# Refining a minibinder against an L,D-transpeptidase catalytic domain

The target was the catalytic domain of a bacterial L,D-transpeptidase, and the binder was a 76-residue minibinder.

Target sequence: MASPVFKLMFTRRTFLAATLAASAAPAVAQTVAPSAPETQAAQPFMLDPRFQPQVVRIKRQYLPGQMLILPRSHYLYFVTEPGLALRYGVGVGRAGLEFTGTATIDVKKEWPTWRPTDEMIERDPVTYAKFVDNDYVMPGGPGNPLGARALYLFQDGRDTFFRIHGTTEPTSIGRSVSNGCIRMINDHVIDLYNRVPVGTIVTVL

Starting binder sequence: MLEQKRAVEDLAKKYGLTMNDAQRGQLQPLIVGADVTDDDIEDLLVNIFMDNGVTDEAKFMKALAELLAIFKYYDQ

Folding the sequences together gives this model.
């Protein structure tokens, strides 16, 4: 029998995967033929198409109504039918700030209010000066770091403090740079929010 | 899904191999996505072996058989 492992180590499959990823960047080459100059002053955020919400085929063993989060791939799946899920792009926490395991969505909030933890205030009282020695809670809205929606993860009836929420930093989608929570584009988390009832089981890989 | 991830990680440990973040990111969609082929699974193992600098063909074929068995067991 020939040495298939060495032949496979040099196969074009690894090269084709890299080529396919390069092919996914032709939006820049669209060279939108502007009647006015293509401006960089308000450089539009261009989400990689793979992070746009889309229906994808999944294994049939994953029952509808559950959520599957794959932090290393930066995807969240909500299973809608046997064999199908709606997939969203996410930003996740830096290494060592992650949640792994099974939880439930016990609380959902539209335009959530926000207050940093006592630990965050202690570490950076200049940044969080508005929150020092008071009960101030930031109202929901454009400057709120939780964005348009928040889904709160509970485990064994206890708040994990892990959240799936919107963002004011859409460039963080596809990256592992957050303080541990899962970030979504505001329009995407609004769509997910409308689909996900309280009690939904979430598995984070 | 969590058990399948752990089984693959345990297999890597059994063979003295580490998985980097890219390989962990390659693994996760194989656990969830439809139409995962033996070639997709083999490609993951090839990447793990290459990154670990292991060229032992017999070790690769043994690890591959075990990896394929893990996916067969969990992919019903």
């Amino acid at each position: 029998m020939a040495s298939p492992v060495f032949k496979l180590m040099f196969t074009r499959r690894t090269f084709l995967a890299a080529t396919l990823a390069a092919s996914a960047a032709p939006a820049v080459a669209q060279t939108v033929a502007p009647s006015a100059p293509e401006t960089q002053a308000a450089q539009p955020f261009m989400l990689d198409p793979r992070f746009q919400p889309q229906v994808v085929r999944i294994k049939r063993q994953y029952l509808p109504g559950q959520m599957l989060i794959l932090p290393r791939s930066h995807y969240l799946y909500f299973v809608t039918e046997p064999g199908l899920a709606l997939r969203y792009g996410v930003g996740v926490g830096r290494a060592g700030l992650e949640f792994t395991g099974t939880a439930t969505i016990d609380v959902k909030k539209e335009w959530p209010t926000w207050r940093p933890t006592d630990e965050m205030i202690e570490r950076d009282p200049v940044t969080y000066a508005k929150f020092v020695d008071n009960d101030y809670v930031m109202p929901g809205g454009p400057g709120n770091p939780l964005g348009a929606r928040a889904l709160y993860l509970f485990q064994d009836g206890r708040d994990t403090f892990f959240r799936i929420h919107g963002t004011t930093e859409p460039t963080s989608i596809g990256r592992s740079v957050s303080n541990g929570c899962i970030r979504m584009i505001n329009d995407h988390v609004i769509d997910l929010y409308n689909r996900v009832p309280v009690g939904t089981i979430v598995t984070v890989l | 899904m969590l058990e399948q991830k752990r089984a693959v990680e345990d297999l890597a440990k059994k063979y003295g191999l580490t998985m980097n973040d890219a390989q962990r990111g390659q693994l996760q969609p194989l656990i969830v996505g439809a139409d995962v082929t033996d070639d997709d699974i083999e490609d993951l193992l090839v990447n793990i072996f290459m990154d670990n600098g292991v060229t032992d063909e017999a070790k690769f074929m043994k690890a591959l058989a075990e990896l394929l068995a893990i996916f067969k067991y969990y992919d019903q």

Every effect reported here was inferred from a computed model of the complex; neither the structures nor the outcomes were measured.

## The strand-pairing edge of helix 2 and the adjoining loop

The first mutant carried V32I and F71M. In the starting design, the binder's V32 sat on helix 2 against the target's I58, Y62, L68, L70 and Y77, and its backbone paired with that of K59. F71, on helix 4, lay near K59. Under V32I with F71M, affinity for the target was predicted to go down, so the starting design remained the incumbent. I32 kept the backbone pairing but lost I58 and L68, while M71 made no lasting contact. The larger isoleucine probably fitted this apolar patch less well, although F71M may have contributed.

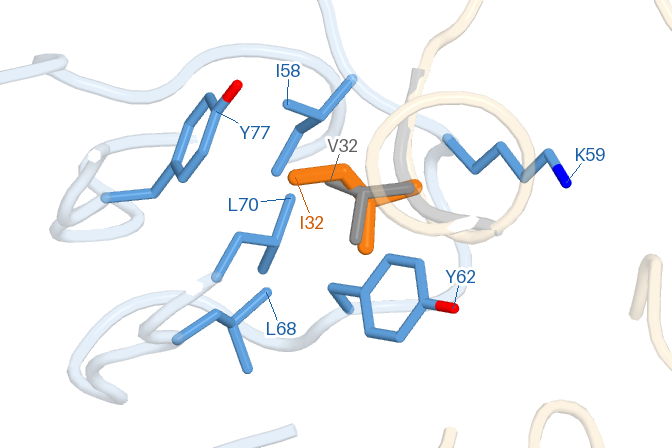
V32I beside the target's I58, K59, Y62, L68, L70 and Y77, with the old side chain in gray, the new one in orange and the target's residues in blue. In every panel, a dashed line is a polar contact in that particular model; the description keeps to bonds found in a majority of the models.

The next mutant combined E42K, on helix 3, with F60Y, on helix 4. E42 had no lasting target contact, and F60 only approached the target's M9. Applied to this binder, the pair was predicted to be neutral for binding the target, and the incumbent stood. K42 still touched nothing, while Y60 settled against V5. Tyrosine keeps the aromatic ring, which may be why little changed.

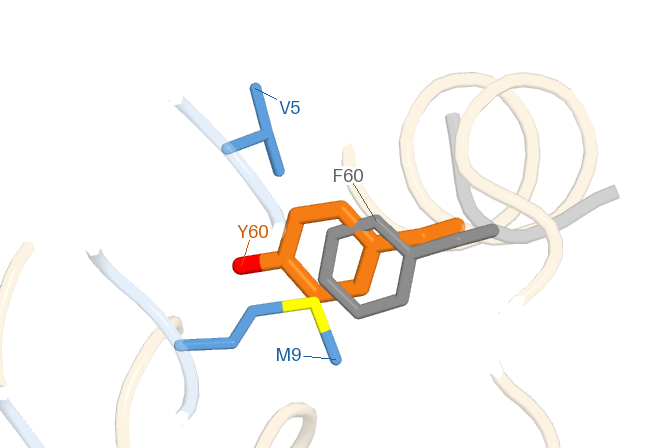
F60Y near the target's V5 and M9.

A34V was tested alone. A34 lay in the loop after helix 2, touching the target's R57 and I58 and sharing a backbone-to-backbone hydrogen bond with R57. The A34V binder was likely looser than the incumbent, which was retained. V34 gained K59 but lost the hydrogen bond to R57. The bulkier side chain probably disturbed the close backbone approach.

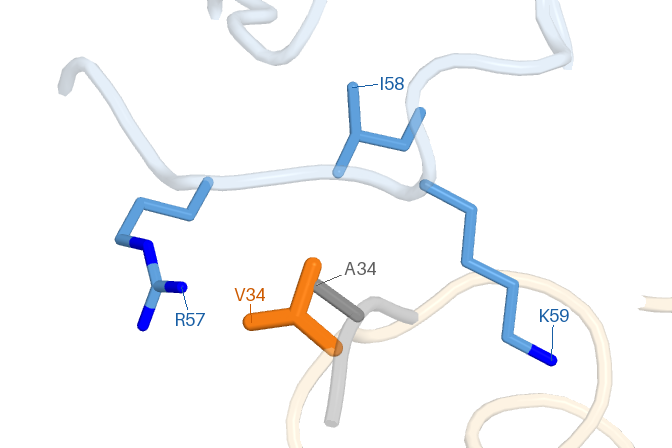
A34V beside the target's R57, I58 and K59.

At the neighboring position, D35N replaced an aspartate that formed a salt bridge with the target's R57. Under D35N, affinity for the target was predicted to hold steady, and the incumbent did not change. N35 made no lasting contact, as expected once the charge was gone. The salt bridge therefore seemed to add little by itself.

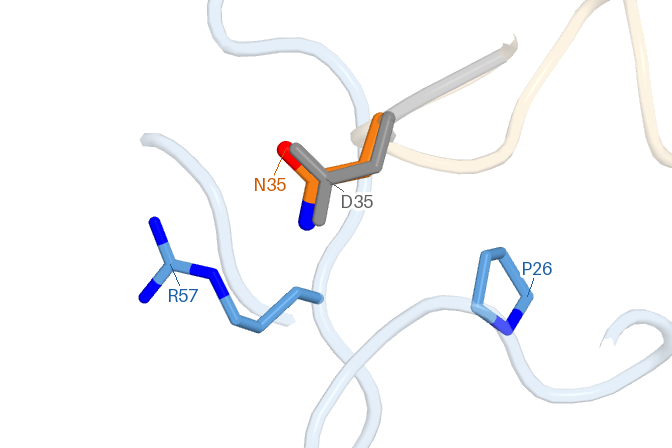
D35N near the target's P26 and R57.

## The arginine 72 surface and the N-terminal segment of the target

A triple mutant brought together R24E, Q28E and E57K. On helix 2, R24 lay against the target's R72, a pairing of like charges. Q28 touched L70, R72 and L205, and its side chain bonded to the backbone of R72. On helix 4, E57 bonded to S3 and rested against V5 and F6. Applied to this binder, the three substitutions together were predicted to be beneficial for binding the target, and the mutant became the incumbent. E24 stayed against R72, and E28 added hydrogen bonds to S73, whereas K57 only approached M9, F10 and F15. Acidic side chains probably suited the basic R72 better, but the test did not separate the three contributions.

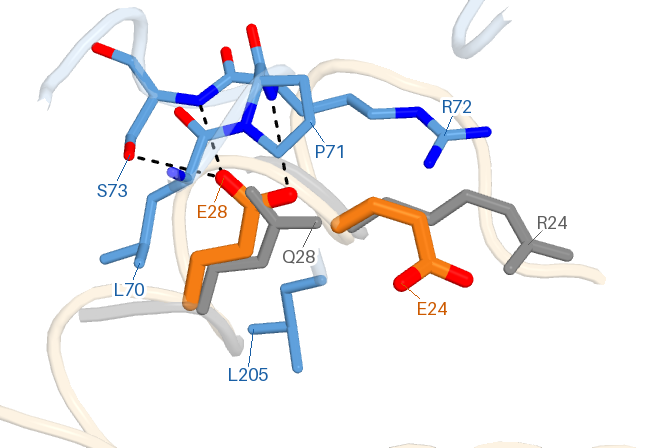
Q28E and R24E beside the target's L70, P71, R72, S73 and L205.

K5M and Y74F were then introduced together. K5, on helix 1, rested against the target's L205 with its charge close to that of R72, and the side chain of Y74 lay near Q61. The double mutant was likely on par with the incumbent, which was kept. M5 held its place on L205, and F74 stayed near Q61. Both replacements preserved apolar bulk, which may explain the small effect.

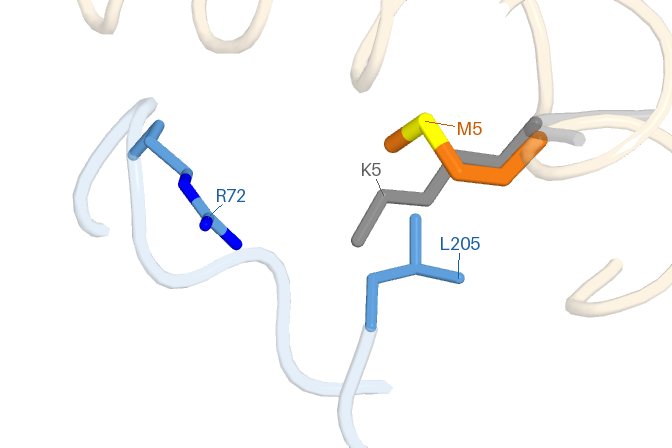
K5M near the target's R72 and L205.

The following mutant paired E28Q with D56F. E28 contacted L70, R72 and L205 and bonded to S73 and to the backbone of R72, while D56, in a loop, lay near the target's F10. Under these substitutions, affinity for the target was predicted to go down, and the incumbent held. Q28 kept its packing and its bond to the R72 backbone but lost those to S73; F56 found no lasting contact. Losing the negative charge beside R72 is a plausible cause, though D56F was not tested separately.

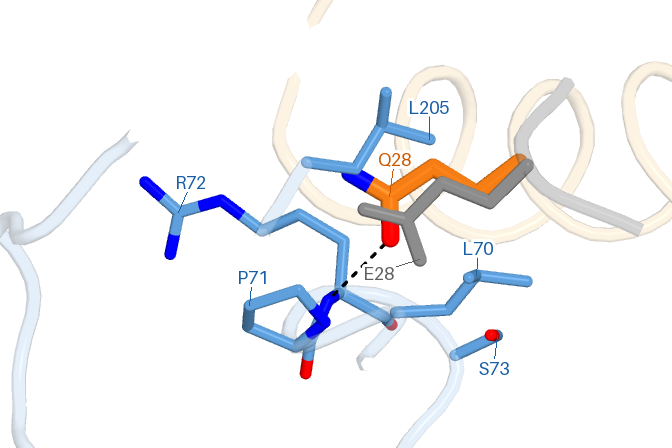
E28Q beside the target's L70, P71, R72, S73 and L205.

E42D shortened an acidic side chain on helix 3. In the incumbent, E42 touched the target's T11, formed a salt bridge with R12 and bonded to the R12 backbone. Applied to this binder, E42D was predicted to be neutral for binding the target, and it was not carried forward. D42 came near only F10, presumably because it was too short to keep the other contacts. Their loss apparently cost little.

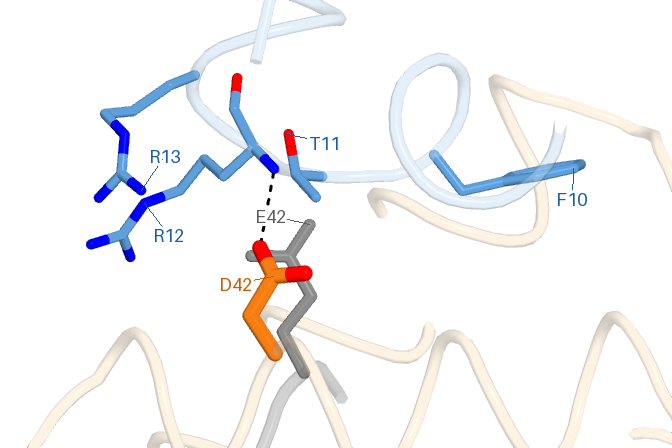
E42D near the target's F10, T11, R12 and R13.

## The apolar patch beneath helices 1 and 2

Position 32 was revisited in a mutant carrying Q4E and V32L. Q4 lay near the target's K59, and V32 covered I58, L68, L70 and Y77 while pairing with the K59 backbone. The double mutant was likely looser than the incumbent, which remained in place. L32 retained the pairing and gained Y62 but lost L68; E4 lay near K59 and Y62. Elsewhere, the salt bridge from the binder's D75 to K59 disappeared. As with isoleucine, the larger side chain may have fitted poorly, but Q4E could also have played a part.

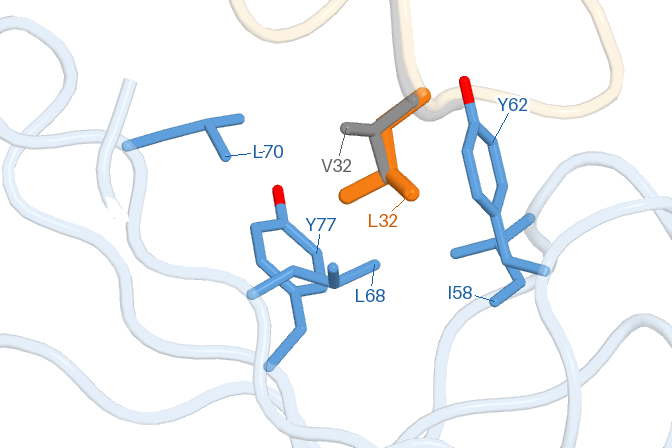
V32L beside the target's I58, Y62, L68, L70 and Y77.

M1Y changed the first residue of the binder, where M1 rested against the target's Y62, L68, T203 and L205. Under M1Y, affinity for the target was predicted to go down sharply, and the incumbent was retained. Y1 kept only L205, and nearby contacts from K5, D21 and E28 were also lost. The rigid aromatic ring probably could not fill the space occupied by the flexible methionine.

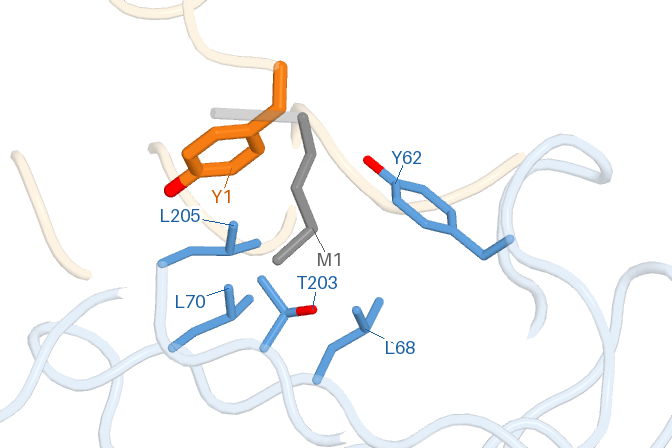
M1Y beside the target's Y62, L68, L70, T203 and L205.

A triple mutant joined A34V and D35N with Y74A. A34 paired with the backbone of R57 and touched R57 and I58, D35 formed a salt bridge with R57, and the side chain of Y74 lay near Q61. Applied to this binder, the combination was predicted to be strongly detrimental to binding the target, and the incumbent stood. V34 again lost the backbone bond, N35 lost the salt bridge, and A74 remained near Q61. Losing both links to R57 probably mattered, though the share due to Y74A is unknown.

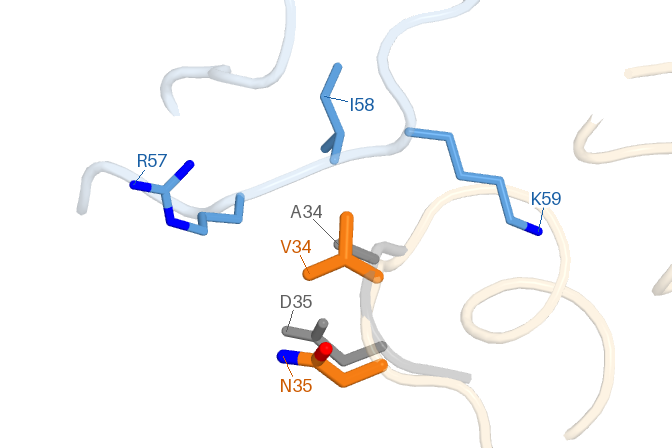
A34V and D35N beside the target's R57, I58 and K59.

## The polar rim

D21Q altered a helix 2 residue that touched the target's R72 and formed a salt bridge with it. The D21Q binder was likely on par with the incumbent, which did not change. Q21 still lay against R72 but, being uncharged, lost the salt bridge. The remaining contact may have been enough.

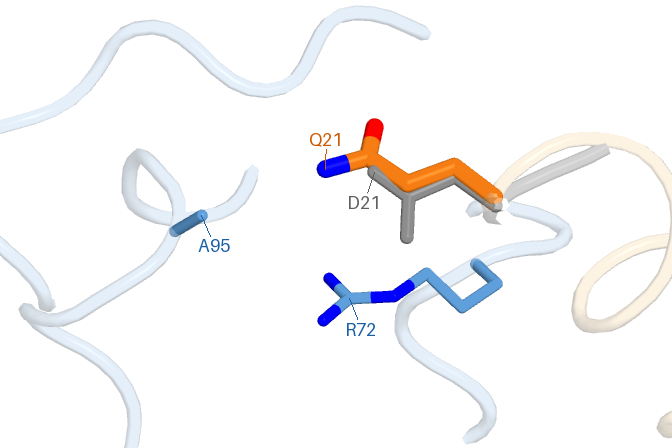
D21Q near the target's R72 and A95.

L30M and D39E were examined together. The backbone of L30 bonded to the target's K59, while D39, on helix 3, formed salt bridges with R12 and R13. Under L30M with D39E, affinity for the target was predicted to hold steady, and the incumbent was kept. M30 preserved the backbone bond, but E39 made no lasting contact. The charge pairs at position 39 thus appeared dispensable, unless L30M masked a small loss.

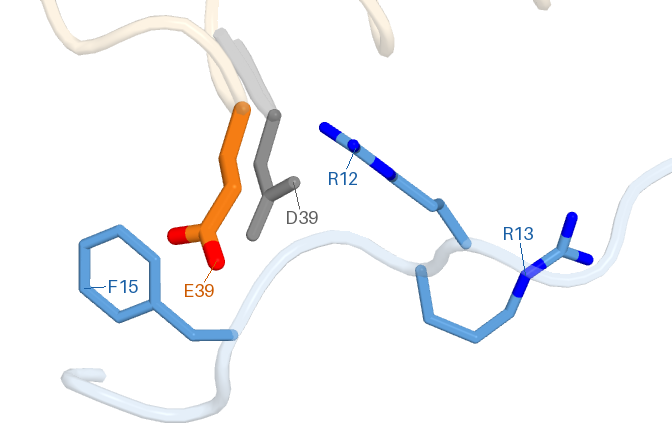
D39E near the target's R12, R13 and F15.

Q76L replaced the last residue of the binder, whose side chain lay near the target's Q61. Applied to this binder, Q76L was predicted to be neutral for binding the target, and it was not adopted. L76 stayed near Q61, so a polar side chain did not seem to be required at this edge.

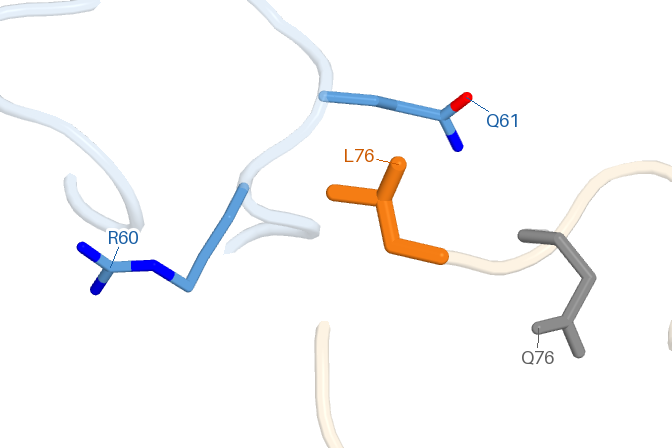
Q76L near the target's R60 and Q61.

## Helix 4 and the outer face of helix 2

K57E and M61E were made together on helix 4. K57 lay near the target's M9, F10 and F15, and M61 near F10, R12 and F15. The double mutant was likely tighter than the incumbent and replaced it. E57 moved against P4, while E61 had no lasting contact. The contacts do not explain the gain, and neither substitution was isolated.

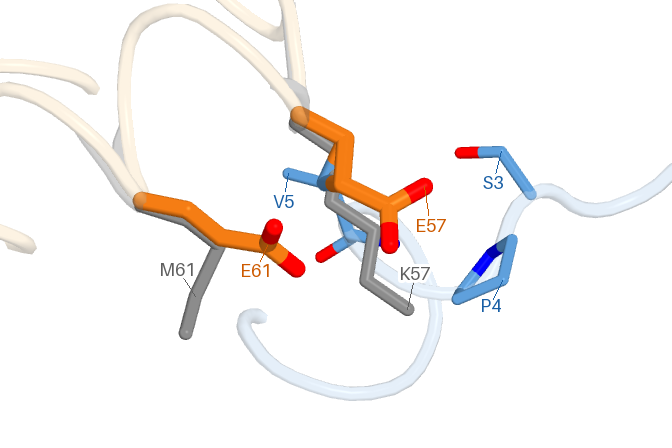
K57E and M61E near the target's S3, P4 and V5, with the old binder laid onto the new pose.

P29L was applied to helix 2, where P29 touched the target's S73. Under P29L, affinity for the target was predicted to go up, and the mutant became the incumbent. L29 kept S73 and added Y75, while the backbone of G25 regained a hydrogen bond to S73. The salt bridge from D21 to R72 was lost. The larger apolar side chain probably gained from covering the tyrosine.

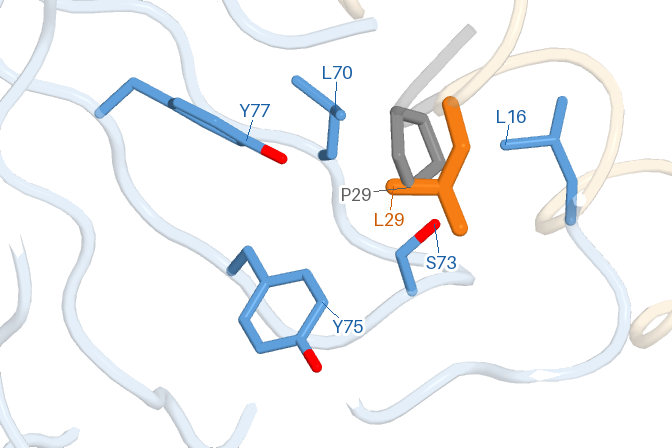
P29L near the target's L16, L70, S73, Y75 and Y77.

## The final binder and the demands of the surface

This last incumbent was the best design overall, with predicted affinity far above that of the start. It differed by R24E, Q28E, P29L and M61E; position 57 had returned to glutamate.

Final binder sequence: MLEQKRAVEDLAKKYGLTMNDAQEGQLELLIVGADVTDDDIEDLLVNIFMDNGVTDEAKFEKALAELLAIFKYYDQ

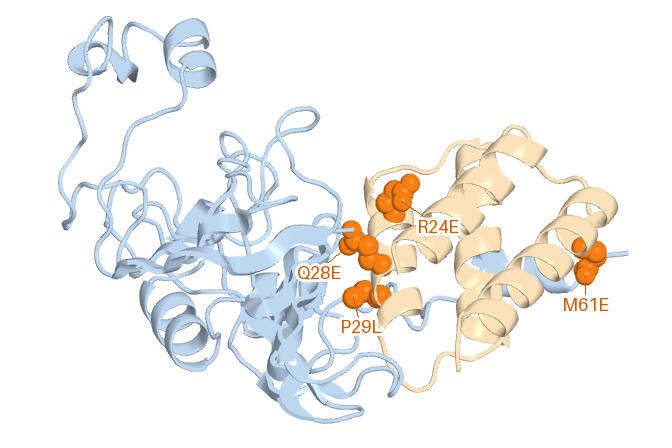
The whole final complex, with the target in pale blue, the binder in pale orange and the side chains that differ from the start as orange spheres.

The predictions favor a binder that lays helix 2 along the target's strand edge. Position 32 wants a compact valine over I58, L68, L70 and Y77, since both mutants with a larger side chain there fared worse, albeit with companion substitutions. Position 34 wants a small alanine that lets the backbone pair with R57; valine was unfavorable alone and in combination. Position 1 favors flexible, apolar methionine over tyrosine.

Around R72, glutamate at position 28 is favored, with support from both directions of exchange, though never in isolation. Glutamate at 24 is plausible on charge grounds but equally unseparated. Leucine at 29 has clearer support, having been tested alone. Glutamates at 57 and 61 were favorable as a pair, for reasons the contacts leave open.

Salt bridges at the rim deserve less weight: the single substitutions D35N, D21Q and E42D removed them with little predicted effect. The predictions therefore favor preserving the snug apolar patch and backbone pairing first, placing acidic groups near R72, and avoiding extra bulk at 32 and 34 or an aromatic ring at 1.